Substitutions in a minibinder against a Tautonia DUF7660 protein

A tyrosine, one place from the end of the target's chain, sits among acidic side chains and a small hydrophobic patch. The target is a DUF7660 family protein from Tautonia, possibly a single domain of it, and the binder is a 72-residue helical minibinder. All structures here are computed, and each reported effect rests on a model's assessment of the interface, with nothing measured.

Target: MNLPESAQSRADLVEHIRSLLDDLDANEAEWENSALGDFLEALAAWLTDCGKASPRNDEGVIDPDRPSWQLFASALSAARVYE

Starting binder: QSEAVRYLPQGLSREEILALFREKRARRRAVAESRIEAVLRSGVNVRRRIREIEAYFRRAMARLARHEREAL

Folding the sequences together gives this model.
Amino acid sequence: MNLPESAQSRADLVEHIRSLLDDLDANEAEWENSALGDFLEALAAWLTDCGKASPRNDEGVIDPDRPSWQLFASALSAARVYE
Amino acid sequence: QSEAVRYLPQGLSREEILALFREKRARRRAVAESRIEAVLRSGVNVRRRIREIEAYFRRAMARLARHEREAL
Repeated sequence: MNLPESAQSRADLVEHIRSLLDDLDANEAEWENSALGDFLEALAAWLTDCGKASPRNDEGVIDPDRPSWQLFASALSAARVYE
Repeated sequence: QSEAVRYLPQGLSREEILALFREKRARRRAVAESRIEAVLRSGVNVRRRIREIEAYFRRAMARLARHEREAL
């Protein structure tokens, strides 16, 4: 949950998703958005908001307008708790 | 500090954070209204499903207030 989202491949994303499922099974009470509808709403919310970051030359910031495995993994992790 | 705050967009001024949270509250309300509308059209388990949507909405609004304070 505090680990960096470092997915660089489709296989990495699959493993990330599987690890999220394990976390849901073990720690559901810590997920604010454990119901499917709530999770999907949070996913959309985060993707909307991540485009609002200040445009600048900051490294390590995922570009929300360039599809990537890392963006996808980050969105899924955020959706557990994001409003 | 809430984990959710770590996922907020970075580099925002105080005024941009205030605007972000106004948008978040409006979006949350619009989604809740849309979900209630869909439940009413379905006619399935209406009372229970509306109660669940409203309870989630109230909890989400409380979390947004807390997250806004933490972000400011």

That tyrosine is the target's Y82. In the starting model, the binder's Y7 rests against it and against target S77, A78 and V81. The loop that follows runs past target D49, K52, A53 and S54, while helices 2 and 3 present basic side chains to the acidic surface. Every substitution is in the binder, and each mutant is built on and compared with the running best, initially the starting design.

Mutant 1. L8R+Q10D changes two loop residues: L8 leans on target Y82, and Q10 makes a backbone-to-backbone hydrogen bond with target S54. The pair is predicted to weaken binding sharply, and no reliable complex emerges. Replacing a hydrophobic contact with a charge may be the cost, although the aspartate could also disturb the loop.

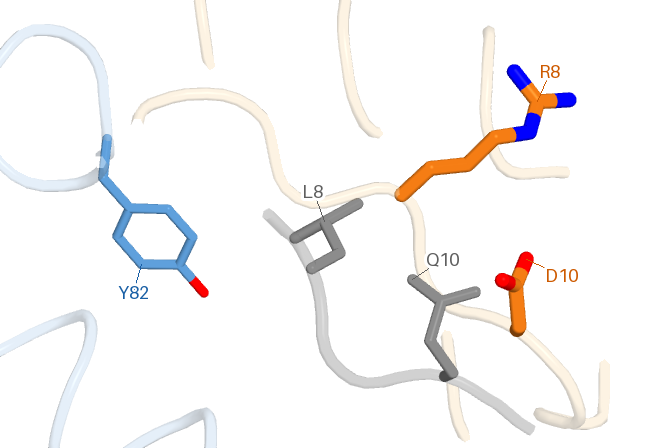
L8R+Q10D laid onto the earlier pose near target Y82, with old side chains in gray, new ones in orange and target residues in blue. Only one of the repeated predictions is pictured each time, with dashes for its possible hydrogen bonds; the discussion ignores those that don't recur across predictions.

Mutant 2. E23R+R59E reverses two charges. E23, in helix 2, forms a salt bridge with target K52, while R59, in helix 3, has no lasting contact. Predicted binding is weaker. R23 pairs with target D49 but lies against the like-charged K52, which loses its contacts with binder P9 and L20. Unsettling that lysine may outweigh the new salt bridge, though R59E could contribute.

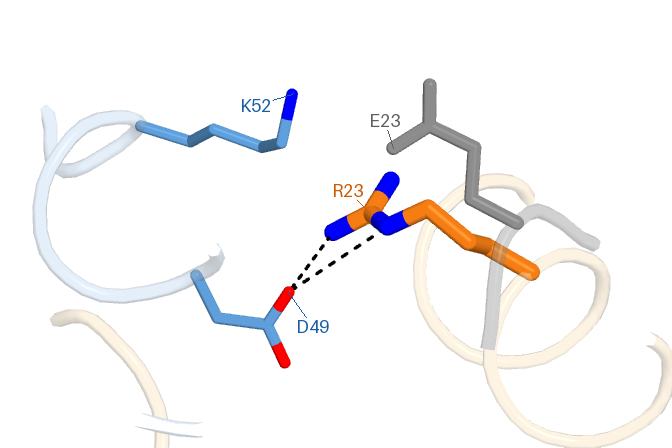
E23R beside target D49 and K52.

Mutant 3. L20M+R35L alters both ends of helix 2, where L20 rests against target D49 and K52, and R35 forms salt bridges with target D38 and E41. The model predicts much weaker binding and cannot place the binder with confidence. Leucine cannot pair with carboxylates, a plausible cause that is not separable from the methionine's effect.

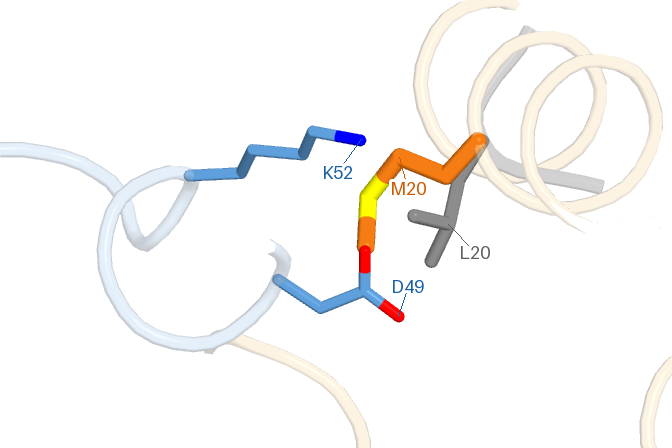
L20M laid onto the earlier pose, with target D49 and K52.

Mutant 4. R28L+V31M falls in the middle of helix 2. R28 forms salt bridges with target E41 and E83, and V31 touches E41. Predicted binding is essentially unchanged, so the running best stays. M31 still meets E41, L28 makes no steady contact, and binder Y56 loses its hydrogen bond to target N33. The R28 salt bridges appear dispensable, unless methionine compensates for them.

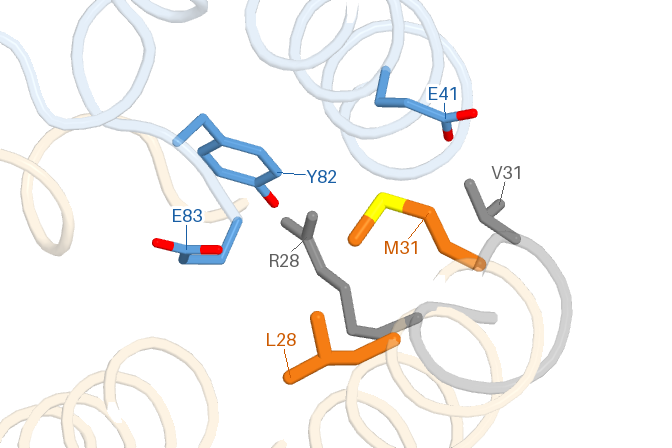
R28L+V31M with target E41, Y82 and E83.

Mutant 5. G11L adds a side chain to a loop glycine that only grazes target S54 and R56. It is predicted to weaken binding greatly. L11 just brushes target R56, binder Q10 loses its backbone hydrogen bond to target S54, and P9 parts from target K52. Glycine allows backbone angles that leucine disfavors, and the loop probably needs them to align its neighbors.

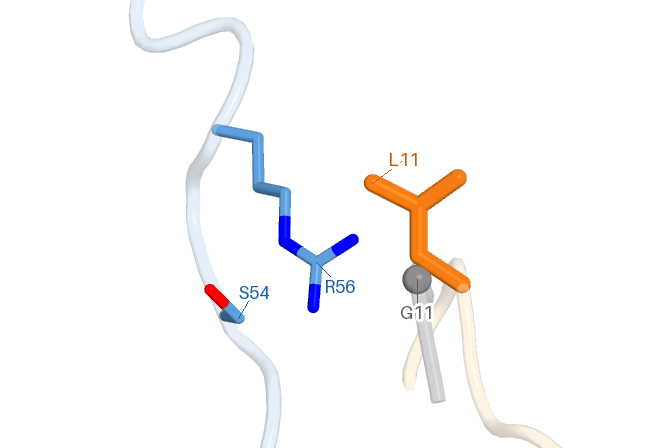
G11L near target S54 and R56.

Mutant 6. A4Q+P9E replaces A4, which meets target V81 from helix 1, and P9, which nestles against target D49, K52 and A53. A large loss of binding is predicted, with no dependable docking. Both nonpolar contacts become polar, and the glutamate would lie near the negative D49. Either substitution could be responsible.

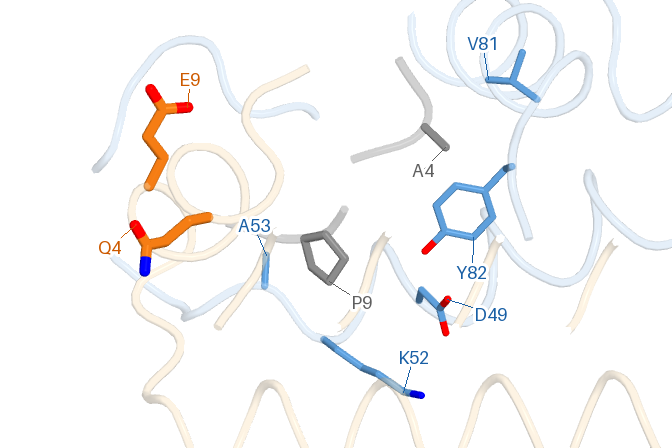
A4Q+P9E laid onto the earlier pose, with target D49, K52, A53, V81 and Y82.

Mutant 7. L20F+R63Y installs two aromatic rings. L20 contacts target D49 and K52, and R63, in helix 3, forms salt bridges with target E32 and E83. Together they are predicted to weaken binding severely, leaving the binder's placement uncertain. Tyrosine gives up the charge that suits those glutamates, and phenylalanine may be too bulky; their shares are unknown.

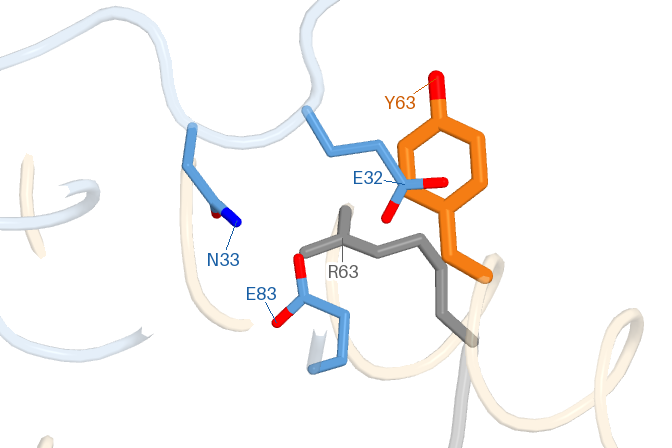
R63Y with target E32, N33 and E83.

Mutant 8. P9M changes only the proline lying against target D49, K52 and A53. Binding is predicted to be far weaker, and the model settles on no credible arrangement. Methionine is also nonpolar, so hydrophobicity seems insufficient here. Proline's compact ring and constrained backbone are likely what matter.

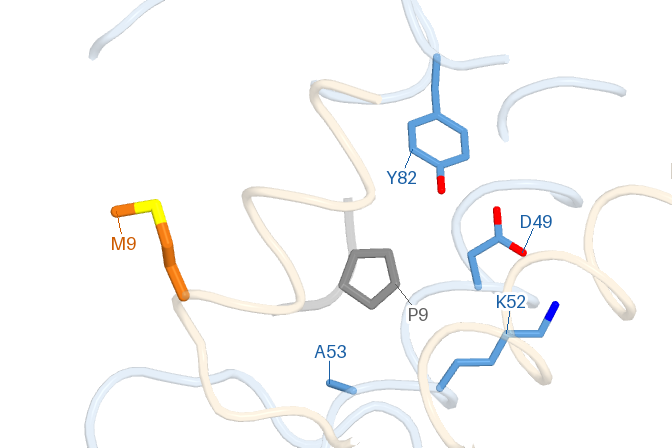
P9M laid onto the earlier pose, with target D49, K52, A53 and Y82.

Mutant 9. R6P replaces a helix 1 arginine in marginal contact with target M1. This is predicted to weaken binding drastically, and no trustworthy complex forms. So slight a contact hardly explains the result. Proline lacks the amide hydrogen used in helical bonding and may distort the backbone just before binder Y7.

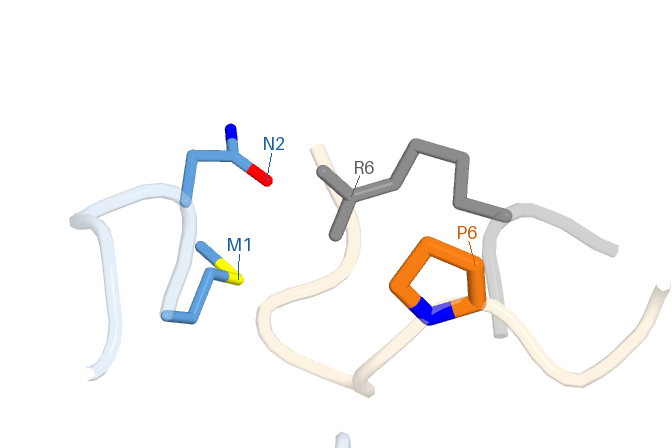
R6P laid onto the earlier pose, near target M1 and N2.

Mutant 10. L8G removes the side chain resting on target Y82. The prediction is much weaker binding, without a well-defined docking. Glycine both gives up the nonpolar contact and loosens the loop. Together with mutant 1, this suggests that leucine helps seat the loop against the tyrosine.

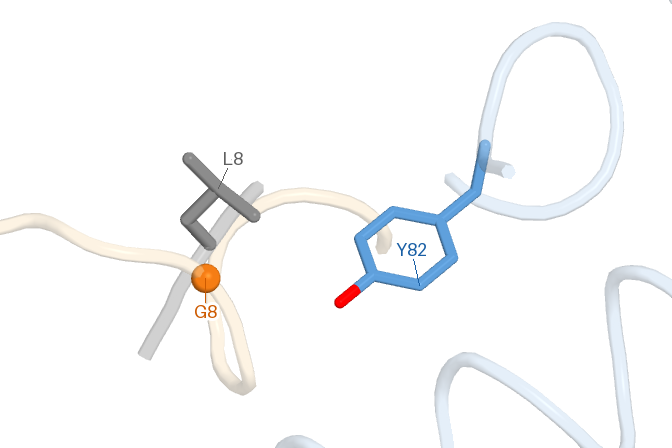
L8G laid onto the earlier pose, beside target Y82.

Mutant 11. E3N+R28Y replaces E3, a helix 1 residue paired with target R80, and R28, paired with target E41 and E83. The combination is predicted to weaken binding. N3 now touches target V81 and Y28 touches E83, while binder A4 leaves V81, Y56 leaves target N33 and D38, and R6 approaches the like-charged R80. Since mutant 4 tolerates losing R28, the missing E3 charge or the tyrosine's bulk is the likelier cause.

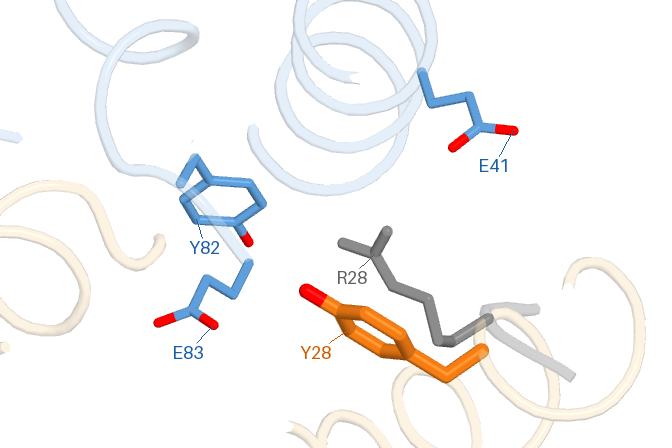
R28Y with target E41, Y82 and E83.

Mutant 12. A60V enlarges a helix 3 alanine at the fringe of target E83. It is predicted to strengthen binding and becomes the running best. V60 still only skims E83, and binder L20 loses contact with target K52, so the contacts do not explain the gain. Valine may fill a little space or steady the binder's helices.

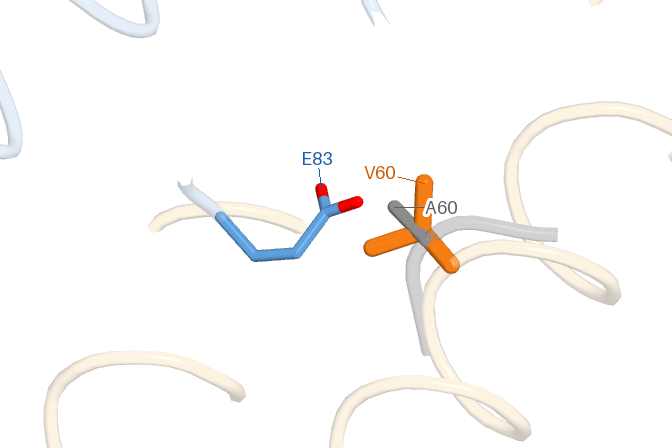
A60V beside target E83.

Mutant 13. K24R, made with V60 in place, changes a helix 2 lysine that forms a salt bridge with target D49 and a hydrogen bond with target Y82. It is predicted to weaken binding heavily, and the binder finds no convincing position. Charge is conserved, so shape is the probable cause: arginine's broad guanidinium may not fit where lysine's small amino group serves both partners.

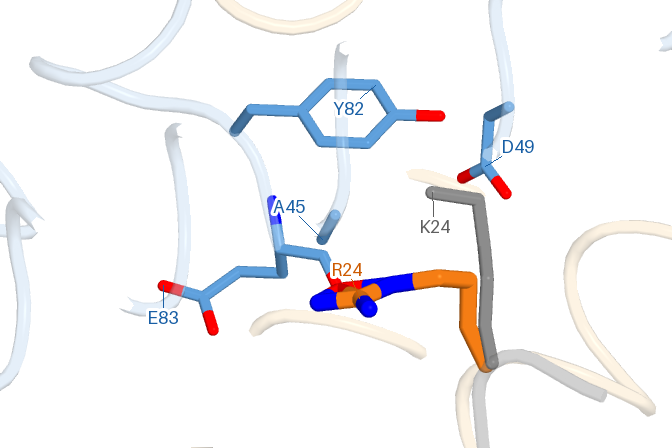
K24R with target A45, D49, Y82 and E83.

Mutant 14. E23G+R35L removes two charges from helix 2. E23 pairs with target K52 while lying near the like-charged D49, and R35 pairs with target D38 and E41. Predicted binding falls steeply, with no reliable complex. Both sets of salt bridges are forfeited, and glycine may destabilize the helix. R35L also appears in mutant 3, which makes it suspect without isolating it.

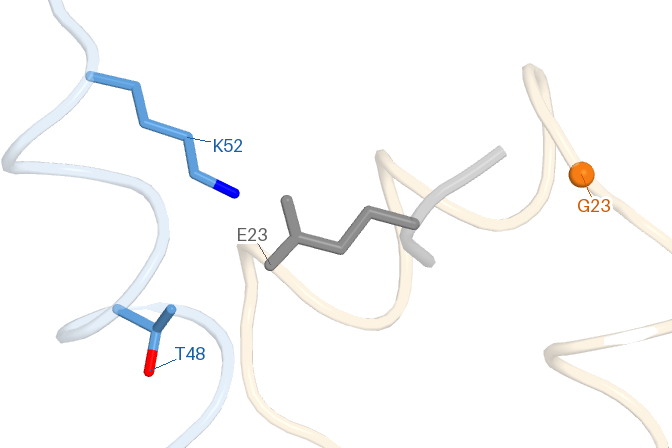
E23G laid onto the earlier pose, with target T48 and K52.

Mutant 15. P9S puts a small polar residue in place of the proline against target D49, K52 and A53. The substitution is predicted to weaken binding strongly, and the docking becomes uncertain. Serine is unlikely to crowd the site, which points to the loss of proline's ring and rigidity.

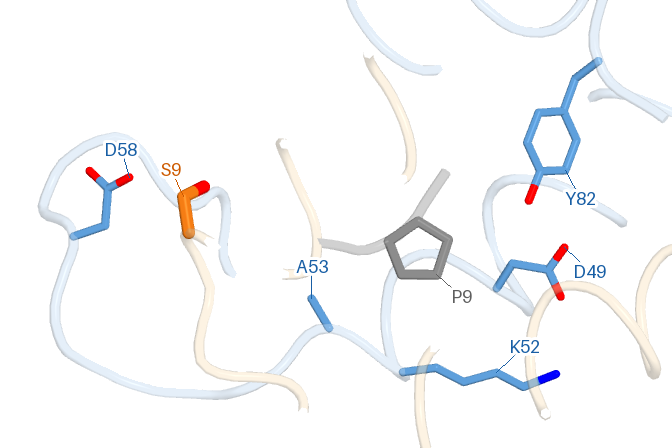
P9S laid onto the earlier pose, with target D49, K52, A53, D58 and Y82.

Mutant 16. P9Y offers an aromatic ring to that same patch of target D49, K52 and A53. Far weaker binding is predicted. The binder moves, leaving Y9 in faint contact with target Y82. Binder A4 takes over the backbone hydrogen bond to target W46 from Y7, and E3 loses target R80. Acidic, flexible, small and aromatic replacements all fare poorly, consistent with proline setting the register of this segment.

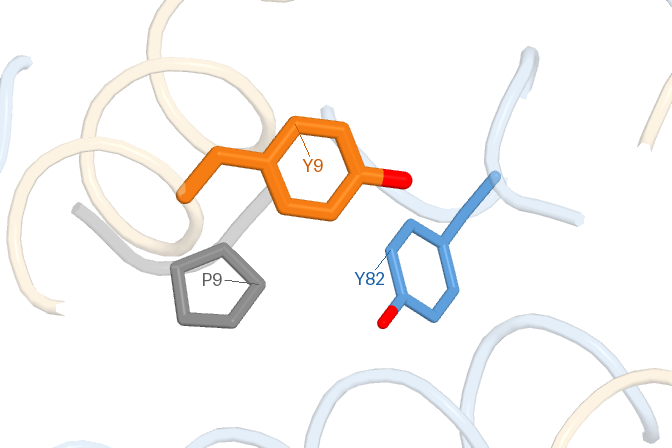
P9Y near target Y82, with the old binder laid onto the new pose.

Mutant 17. E3D+L8A shortens E3, the partner of target R80, and L8, the partner of target Y82. The two are predicted to weaken binding. Neither new residue holds a contact, and the binder slides: A4 again replaces Y7 at target W46, and R27 and R28 pick up target T48 and A45, respectively. Both original side chains may need their length to hold helix 1 in position.

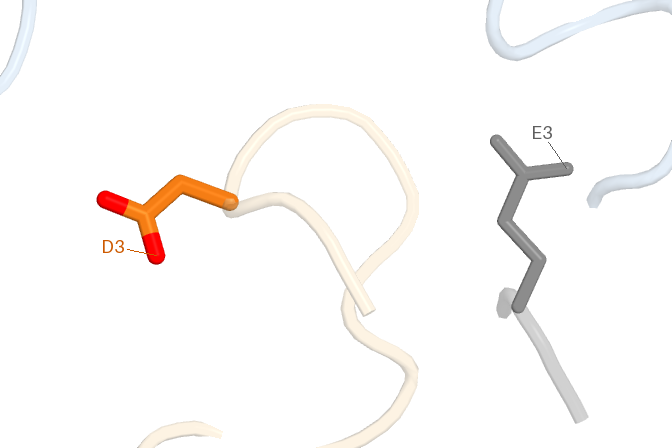
E3D, with the old binder laid onto the new pose and no target residue near enough to draw.

Mutant 18. R28H+Y56R exchanges R28, paired with target E41 and E83, and helix 3's Y56, which in the running best touches target D38. The pair is predicted to strengthen binding, and both substitutions join the running best. H28 lies against E83 and hydrogen-bonds to its backbone. Binder R56 forms a salt bridge with D38 and hydrogen bonds to target N33 and the backbone of target E32. A long, positive donor plausibly suits this acidic corner, though neither substitution is tested alone.

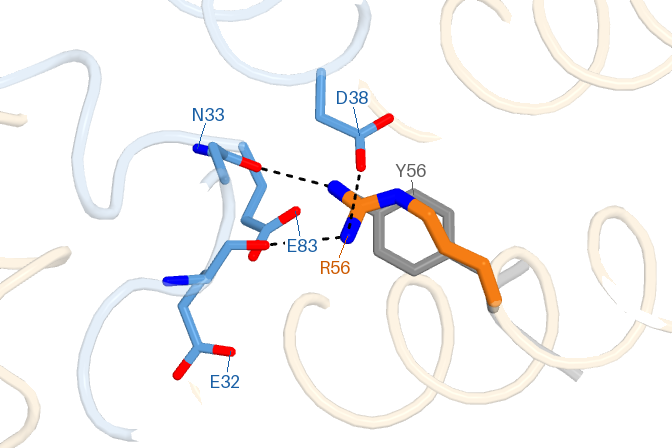
Y56R with target E32, N33, D38 and E83.

Mutant 19. A30E+E68R changes a residue in helix 2 and another in helix 3, neither in steady contact with the target. Predicted binding strengthens, and the mutant becomes the running best. The new side chains also stay clear of the target, although binder K24 now touches target E83. The contacts offer little explanation; an indirect effect on helix arrangement is possible.

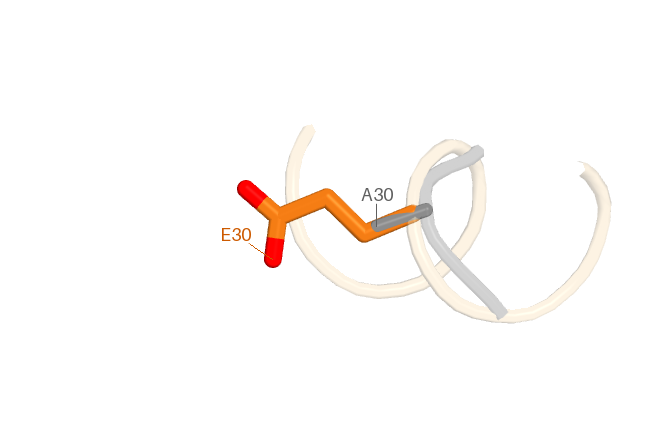
A30E, with no target residue near enough to draw.

The overall best is mutant 19, carrying R28H+A30E+Y56R+A60V+E68R. Its interface is modelled with confidence, and it is predicted to bind much more strongly than the starting design.

Final binder: QSEAVRYLPQGLSREEILALFREKRARHREVAESRIEAVLRSGVNVRRRIREIEARFRRVMARLARHRREAL

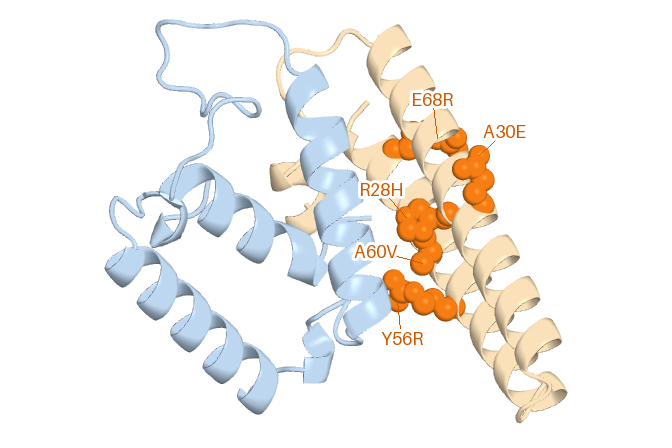
The final complex, with the target in pale blue, the binder in pale orange and side chains that differ from the start as orange spheres.

Against this target, the predictions favor a precisely shaped loop beside a set of well-placed charges. Binder Y7, never varied, covers target S77, A78, V81 and Y82. Around it, the favored residues are leucine at 8 for target Y82, proline at 9 for target D49, K52 and A53, and glycine at 11, apparently to preserve backbone bonding to target S54. Position 24 calls for lysine between target D49 and Y82, and valine is preferred to alanine at 60.

With evidence only from paired substitutions, the predictions also favor glutamates at binder 3 and 23 for target R80 and K52, leucine at 20, and arginines at 35, 56 and 63 facing target D38, E32 and E83. Position 28 need not be charged, and histidine there reaches the backbone of target E83. They argue against proline at binder 6, any reshaping of the loop, and assuming that a similar side chain will serve, since even arginine in place of K24 carries a large predicted cost.